Client: The target is ApaG from Parvibaculum lavamentivorans: MYSAMTRSINILVEPTYLEDQSEPDQDYYVWAYHVTIENKGPETVRLRARYWKITDATGHVHEVRGPGVVGEQPLLRPGEKFEYTSGTPLGAPSGIMFGNYEMETAEGEKFEVDIPAFSLDSPHAKRMLH

The starting antibody Fv, with heavy (HC) and light (LC) chains each numbered sequentially, is: VH: QVQLQESGPGLVKPSETLSLTCTVSGFSISFYYWHWVRQAPGKGLEWLGVIFGPDLEYYNTPFTSRLTISVDTSKNQFSLKLSSVTAADTAVYYCARQDGPSGLHWGQGTLVTVSS VL: EIVLTQSPDFQSVTPKEKVTITCRASQSVGKKLHWYQQKPDQSPKLLIKHASTLESGIPSRFSGSGSGTDFTLTINSLEAEDAATYYCQQSYDWPYTFGQGTKLEIK

Structure prediction before any mutation:
Amino acid sequence: MYSAMTRSINILVEPTYLEDQSEPDQDYYVWAYHVTIENKGPETVRLRARYWKITDATGHVHEVRGPGVVGEQPLLRPGEKFEYTSGTPLGAPSGIMFGNYEMETAEGEKFEVDIPAFSLDSPHAKRMLH
Amino acid sequence: QVQLQESGPGLVKPSETLSLTCTVSGFSISFYYWHWVRQAPGKGLEWLGVIFGPDLEYYNTPFTSRLTISVDTSKNQFSLKLSSVTAADTAVYYCARQDGPSGLHWGQGTLVTVSS
Amino acid sequence: EIVLTQSPDFQSVTPKEKVTITCRASQSVGKKLHWYQQKPDQSPKLLIKHASTLESGIPSRFSGSGSGTDFTLTINSLEAEDAATYYCQQSYDWPYTFGQGTKLEIK
Repeated sequence: MYSAMTRSINILVEPTYLEDQSEPDQDYYVWAYHVTIENKGPETVRLRARYWKITDATGHVHEVRGPGVVGEQPLLRPGEKFEYTSGTPLGAPSGIMFGNYEMETAEGEKFEVDIPAFSLDSPHAKRMLH
Repeated sequence: QVQLQESGPGLVKPSETLSLTCTVSGFSISFYYWHWVRQAPGKGLEWLGVIFGPDLEYYNTPFTSRLTISVDTSKNQFSLKLSSVTAADTAVYYCARQDGPSGLHWGQGTLVTVSS
Repeated sequence: EIVLTQSPDFQSVTPKEKVTITCRASQSVGKKLHWYQQKPDQSPKLLIKHASTLESGIPSRFSGSGSGTDFTLTINSLEAEDAATYYCQQSYDWPYTFGQGTKLEIK
């Protein structure tokens, strides 16, 4: 469980390695990540955009920018939350993800909330033996 | 069996947005790569982009400013929007499923003509 | 981006003969190279995956070989139904790319 808070917006992320979707002998590794976005502050906000940066253990980097999440731009009143599950494949048995969401208040002020950096770990990650 | 069906308008005016939907049957859309590829009449195959369902997309460099690929998991569909089209965007558009790290399995394709 | 160059662009072939099509990559793609057949007015069909693995339902007269930069698609005894355009495609790195195609005609 990974978490970060920005301006009383809490982001929780739980990554899960998907053995059934992965083919390690083909260097194909898949994770799901469950995201919970919780508005613990006094302002109503709407999620407008997402940014992800994904780096695998070989140093390959993939950046994603797009509107909303899972085809939605959820409105979060004080105390409300939104949950979704998405996924990422890697060409390596491990990696790291992080990013941010762009939020907008009812008054039109835009700000970024941090998505916590989290590890994409698998049972296939090899340790260097010197 | 997995089946892919492209749908959308066959005619689009220059400067407008081309919008296509691929309906997926027989297979869940989440946690797989879903591609768009096009073929201009009499020409070869051009890879446009991909989404790993539902939220992880990558676009071919010439299209990064004009192309959006998205997923609707409730309808088991993914879509393409290509803005500011010209006659050069006239092509057969294919959606395709990538089976893990393997090759592509293609829909039937839909011709889109960009004309006044 | 990885450029795939096929050879030849076009070939007219007598039935029952052996056909060889090559694909050269501008950098190593390992075995992440796939072959497709596209008949007129049809979508491409996956023939060979991972350079040499025959896709289920594809006749055994089709075979693939190679690794790294040099790949070959072979049709050991050409049949009339094999008249098509053939494409190679790499899945090593984004963006995915295709060869320019090889058109086979019968006769």

Consultant: All structures and binding effects here are a model's predictions, plausible but unmeasured.

Client: What does HC P101R do?

Consultant: HC Pro101, in CDR-H3, rests against target Glu23, Gln26 and Tyr28. Computed binding goes up slightly, and the substitution is kept. Arginine retains only Tyr28, while LC Lys32 gains a hydrogen bond to the target's Gln26 backbone. Positive charge may suit this acidic loop.

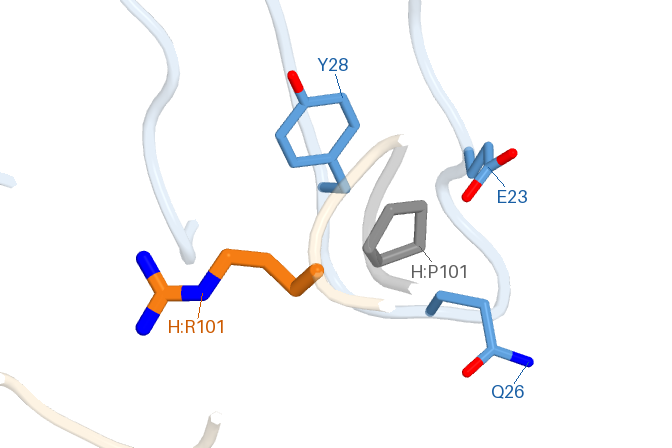
HC P101R near target Glu23, Gln26 and Tyr28, with the old side chain gray, the new one orange and target residues blue. Only one of the repeated predictions is pictured each time, with dashes for its possible hydrogen bonds; the text goes by what most predictions agree on, which may be fewer bonds.

Client: And adding HC Y33L + HC L56I + LC W94Y?

Consultant: HC Tyr33 touches target Tyr28 and Pro89, HC Leu56 meets target Ile54, Val64 and Thr88, and LC Trp94 has no lasting contact. The mutant scores above the best design so far, so all three stay. HC Leu33 keeps only Tyr28, HC Ile56 adds target Trp52, and LC Tyr94 remains unengaged. HC Arg101 also hydrogen-bonds to the target's Asp27 backbone. Isoleucine may fit its hydrophobic patch better, but the credit cannot be separated.

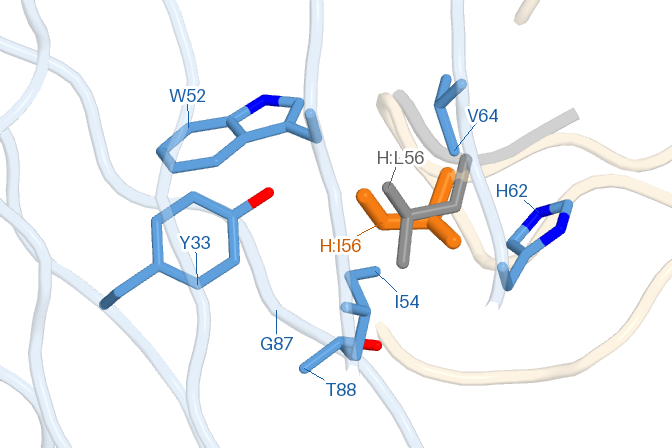
HC L56I among target Trp52, Ile54, Val64 and Thr88.

Client: What about HC Y58H?

Consultant: HC Tyr58, in CDR-H2, lies against target His62. Computed binding holds level, and tyrosine stays. Histidine keeps that contact and adds a hydrogen bond, perhaps offset by lost contacts with target Gln26 and Asp27.

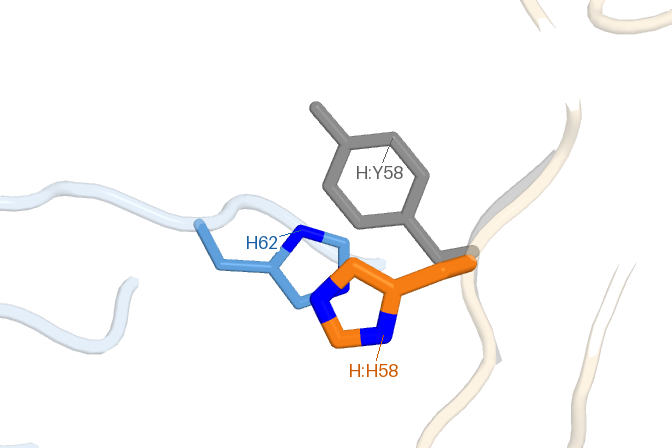
HC Y58H beside target His62.

Client: How does HC D55E fare?

Consultant: HC Asp55 nestles against target Arg50, Val69 and Val70, hydrogen-bonding to Val70's backbone and, through its own backbone, to Arg50. Computed binding goes down, so aspartate remains. Glutamate forms a salt bridge with Arg50 and hydrogen bonds to target Tyr33 and Trp52, but leaves both valines. The longer side chain probably overshoots the backbone site.

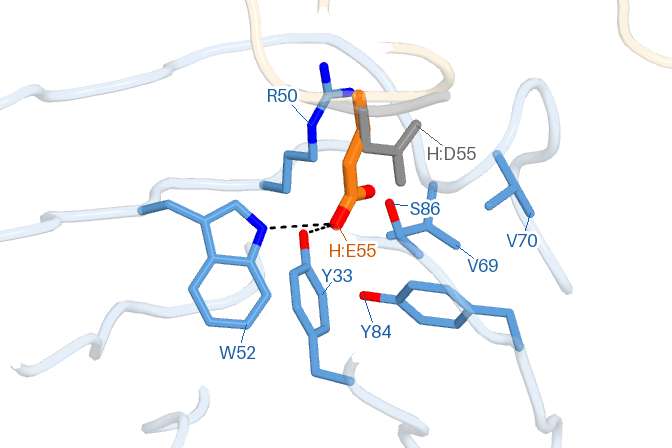
HC D55E with target Tyr33, Arg50, Trp52, Val69 and Val70.

Client: And HC E57H?

Consultant: HC Glu57 makes a salt bridge with target Arg50, touches Val64 and hydrogen-bonds to His62 through its backbone. The mutant scores about the same and is set aside. Histidine trades the salt bridge for hydrogen bonds to target Arg50 and the Arg65 backbone, while bonds to Gln26 and Asp27 disappear elsewhere. The negative charge seems dispensable.

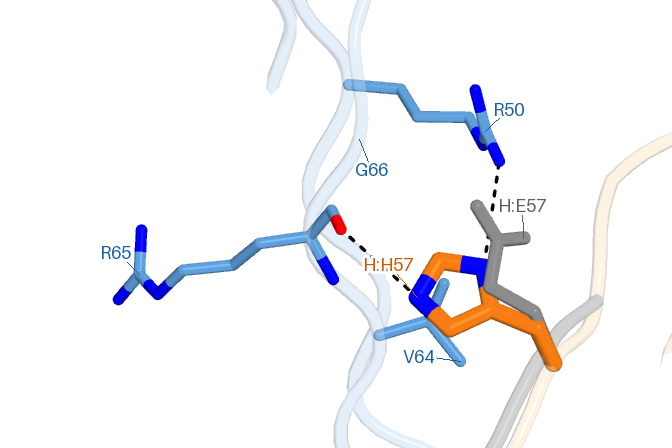
HC E57H near target Arg50, Val64 and Arg65.

Client: What about HC E57P?

Consultant: This replaces the same glutamate, with its links to target Arg50, His62 and Val64. Computed binding edges up, and proline is carried forward. The His62 and Val64 contacts survive, though the salt bridge goes, as do hydrogen bonds elsewhere to target Gln26 and Asp27. Proline may compensate by stiffening CDR-H2.

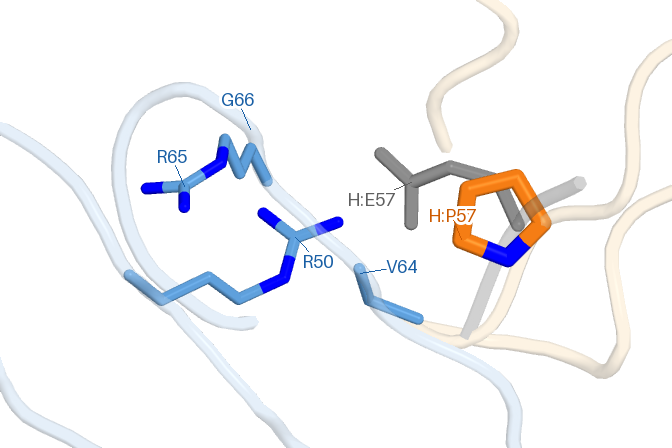
HC E57P near target Arg50, Val64 and Arg65.

Client: What happens with HC Y32R + HC I56L + LC D93S?

Consultant: HC Tyr32 grazes target Gln21, HC Ile56 sits on target Ile54, Val64 and Thr88, and LC Asp93 has no stable partner. This scores below the best design so far and is dropped. HC Arg32 and LC Ser93 hold nothing on the target, while HC Leu56 adds target His62. Nearby, HC Phe52 loses target Val30 and HC Asp55 loses target Val69. CDR-H2 may sit less snugly, though no single substitution can be blamed.

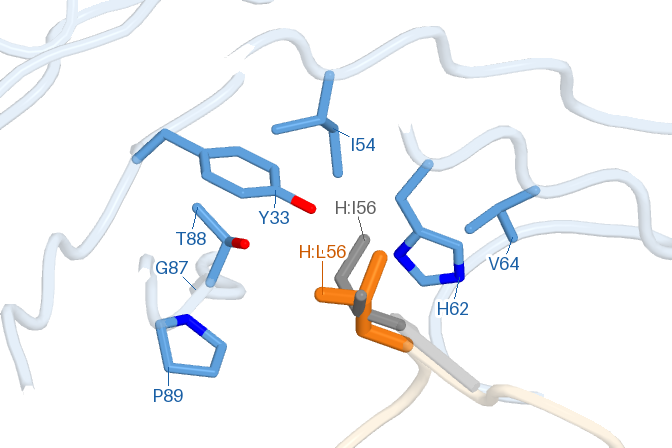
HC I56L among target Ile54, His62, Val64 and Thr88.

Client: And HC R101Y?

Consultant: HC Arg101 leans on target Tyr28. Computed binding goes down sharply, so arginine stays. Tyrosine still touches Tyr28, but HC Asp55 shifts from target Val69 and Val70 toward Ser86. The local contacts don't explain the drop; the bulky ring might disturb how the antibody sits.

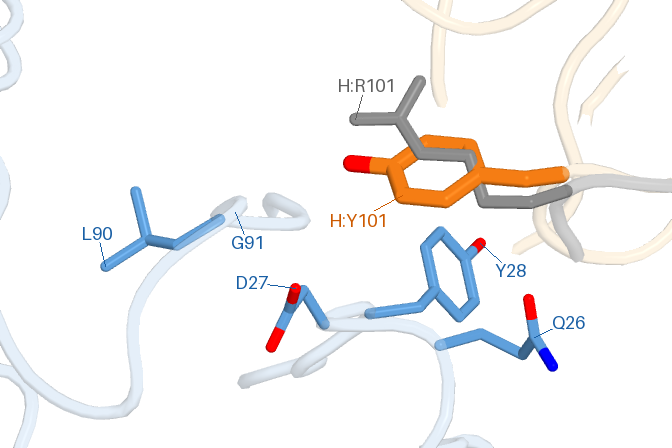
HC R101Y beside target Gln26, Asp27 and Tyr28.

Client: What does HC D99E do?

Consultant: HC Asp99, in CDR-H3, only brushes target Glu23. The mutant scores below the best design so far and is discarded. Glutamate finds no steady partner, and HC Arg101 loses target Tyr28, suggesting that the extra length alters the loop's shape.

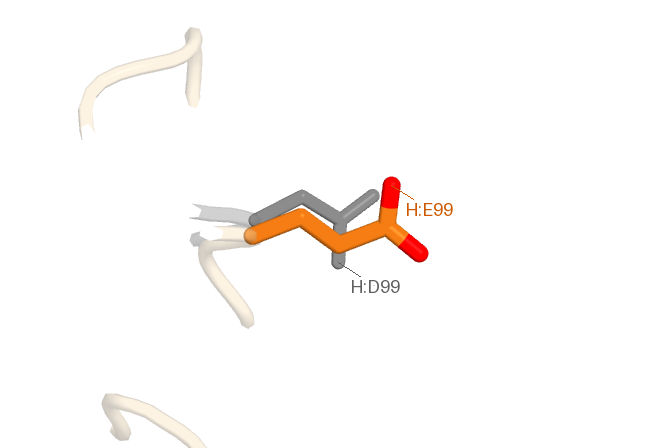
HC D99E, with no target residue close enough to draw.

Client: How about HC F52Y?

Consultant: HC Phe52, in CDR-H2, presses against target Val30, Gly87, Thr88 and Pro89. Tyrosine scores far below it and is rejected. The complex can no longer be modelled reliably, so new contacts are unknown. Possibly this close-fitting, largely nonpolar site cannot accommodate a hydroxyl.

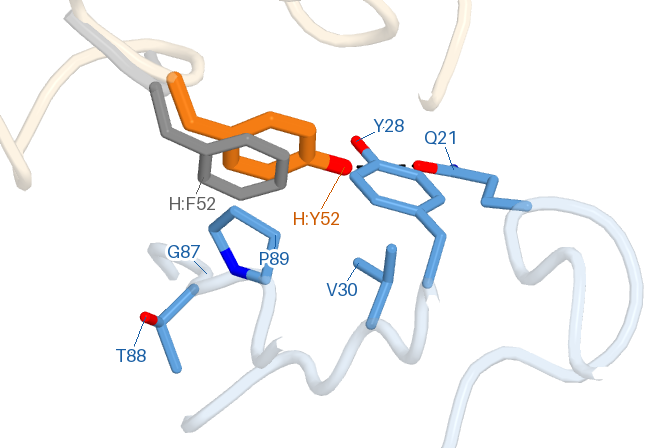
HC F52Y with target Val30, Gly87, Thr88 and Pro89.

Client: And HC Y32K?

Consultant: HC Tyr32, in CDR-H1, makes only glancing contact with target Gln21. Computed binding goes up a little, and lysine is adopted. It hydrogen-bonds to Gln21, while HC Arg101 and LC His50 regain bonds to target Asp27 and Gln26, respectively. A flexible donor may reach Gln21 more easily, although arginine did not in its triple mutant.

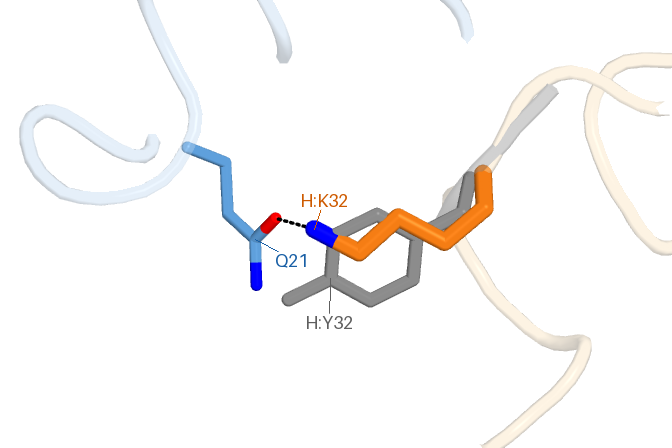
HC Y32K beside target Gln21.

Client: What about its neighbor, HC F31L?

Consultant: HC Phe31 covers target Ala32, Ser86 and Gly87. There is little change in computed binding, and phenylalanine is retained. Leucine merely skims target Leu18, Gln21, Ser86 and Gly87, so the ring's packing appears to contribute little.

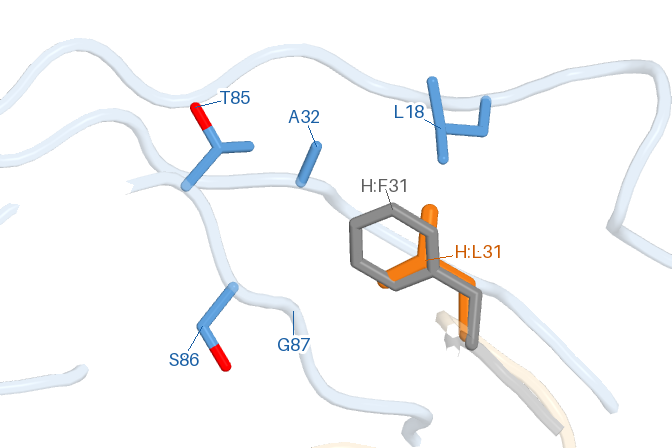
HC F31L near target Leu18, Ala32, Ser86 and Gly87.

Client: How does HC K32R + HC P57A + HC R101P compare?

Consultant: HC Lys32 bonds to target Gln21, HC Pro57 meets target His62 and Val64, and HC Arg101 holds target Asp27 and Tyr28. The mutant roughly ties the best design so far and is not kept. HC Arg32 loses Gln21, HC Ala57 scarcely reaches target Glu63 and Val64, and HC Pro101 touches target Glu23, Gln26 and Tyr28. Gains elsewhere, including a salt bridge from HC Asp55 to target Arg50, may balance the losses.

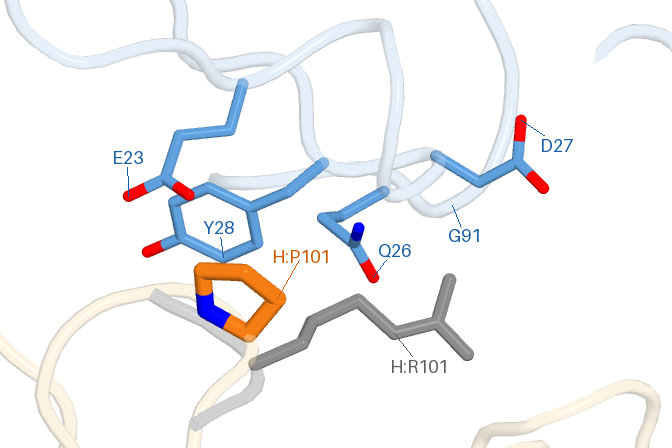
HC R101P with target Glu23, Gln26, Asp27 and Tyr28.

Client: What does HC D55E do with HC Lys32 and HC Pro57 present?

Consultant: HC Asp55 still engages target Arg50, Val69 and Val70. Computed binding goes down again, and aspartate stays. Glutamate gains the Arg50 salt bridge and hydrogen bonds to target Tyr33 and Ser86, but misses Val70's backbone. Both glutamate mutants lose that bond, which suggests it outweighs the added contacts.

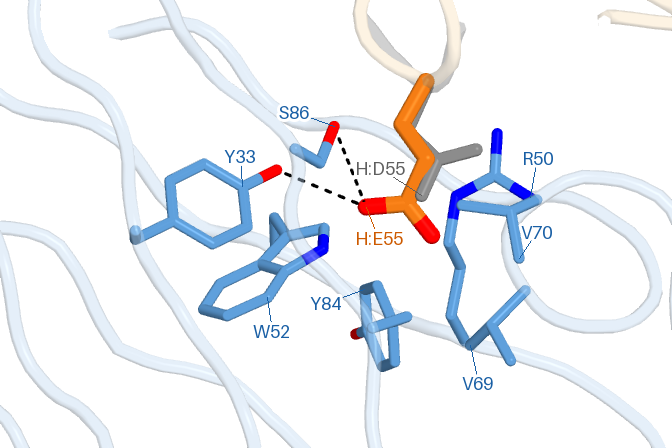
HC D55E with target Tyr33, Arg50, Val70 and Ser86.

Client: And LC H50L?

Consultant: LC His50, in CDR-L2, touches and hydrogen-bonds to target Gln26. Computed binding is essentially unchanged, so histidine remains. Leucine hardly reaches Gln26, and HC Lys32 loses its bond to target Gln21, implying that these polar contacts count for little.

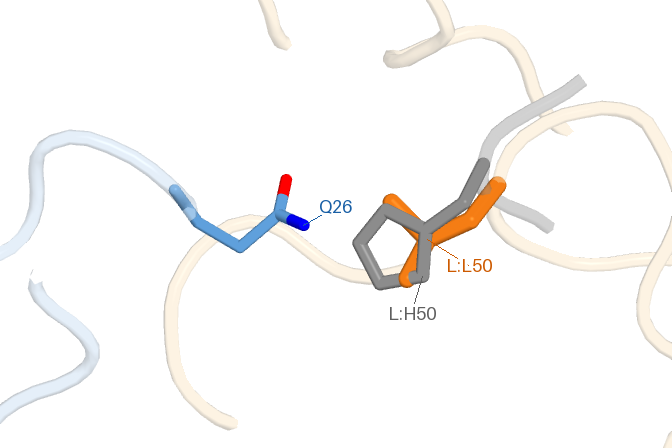
LC H50L beside target Gln26.

Client: Which design ranks highest overall?

Consultant: The one carrying HC Y32K + HC Y33L + HC L56I + HC E57P + HC P101R + LC W94Y. It scores far above the start, with a confidently predicted interface: VH: QVQLQESGPGLVKPSETLSLTCTVSGFSISFKLWHWVRQAPGKGLEWLGVIFGPDIPYYNTPFTSRLTISVDTSKNQFSLKLSSVTAADTAVYYCARQDGRSGLHWGQGTLVTVSS VL: EIVLTQSPDFQSVTPKEKVTITCRASQSVGKKLHWYQQKPDQSPKLLIKHASTLESGIPSRFSGSGSGTDFTLTINSLEAEDAATYYCQQSYDYPYTFGQGTKLEIK

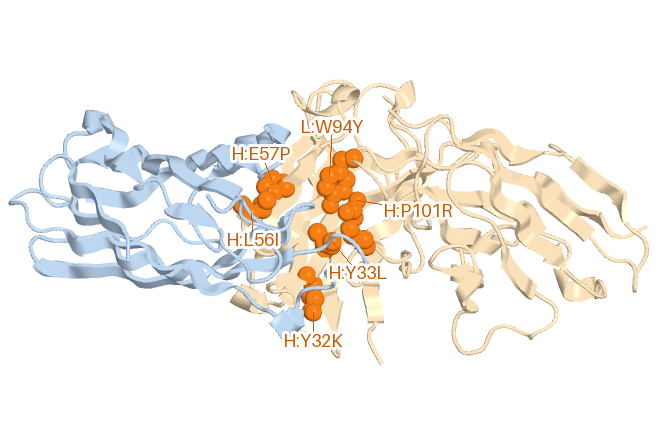
The final complex, with the target pale blue, the binder pale orange and side chains that differ from the start as orange spheres.

Client: So what does this target want from a binder?

Consultant: The predictions favor a closely fitted CDR-H2. That means phenylalanine at HC 52 against target Val30 and Pro89, and a short aspartate at HC 55 reaching the target's Val70 backbone. Proline at HC 57 helps slightly. Isoleucine at HC 56 and leucine at HC 33 supply hydrophobic packing, though they are supported only in combination.

Arginine at HC 101, by target Asp27 and Tyr28, and lysine at HC 32, by target Gln21, each add a little computed binding. HC 31 and LC 50 tolerate leucine, and HC 58 tolerates histidine. The predictions disfavor tyrosine at HC 52 or HC 101 most strongly, followed by lengthening the aspartate at HC 55 or HC 99 to glutamate.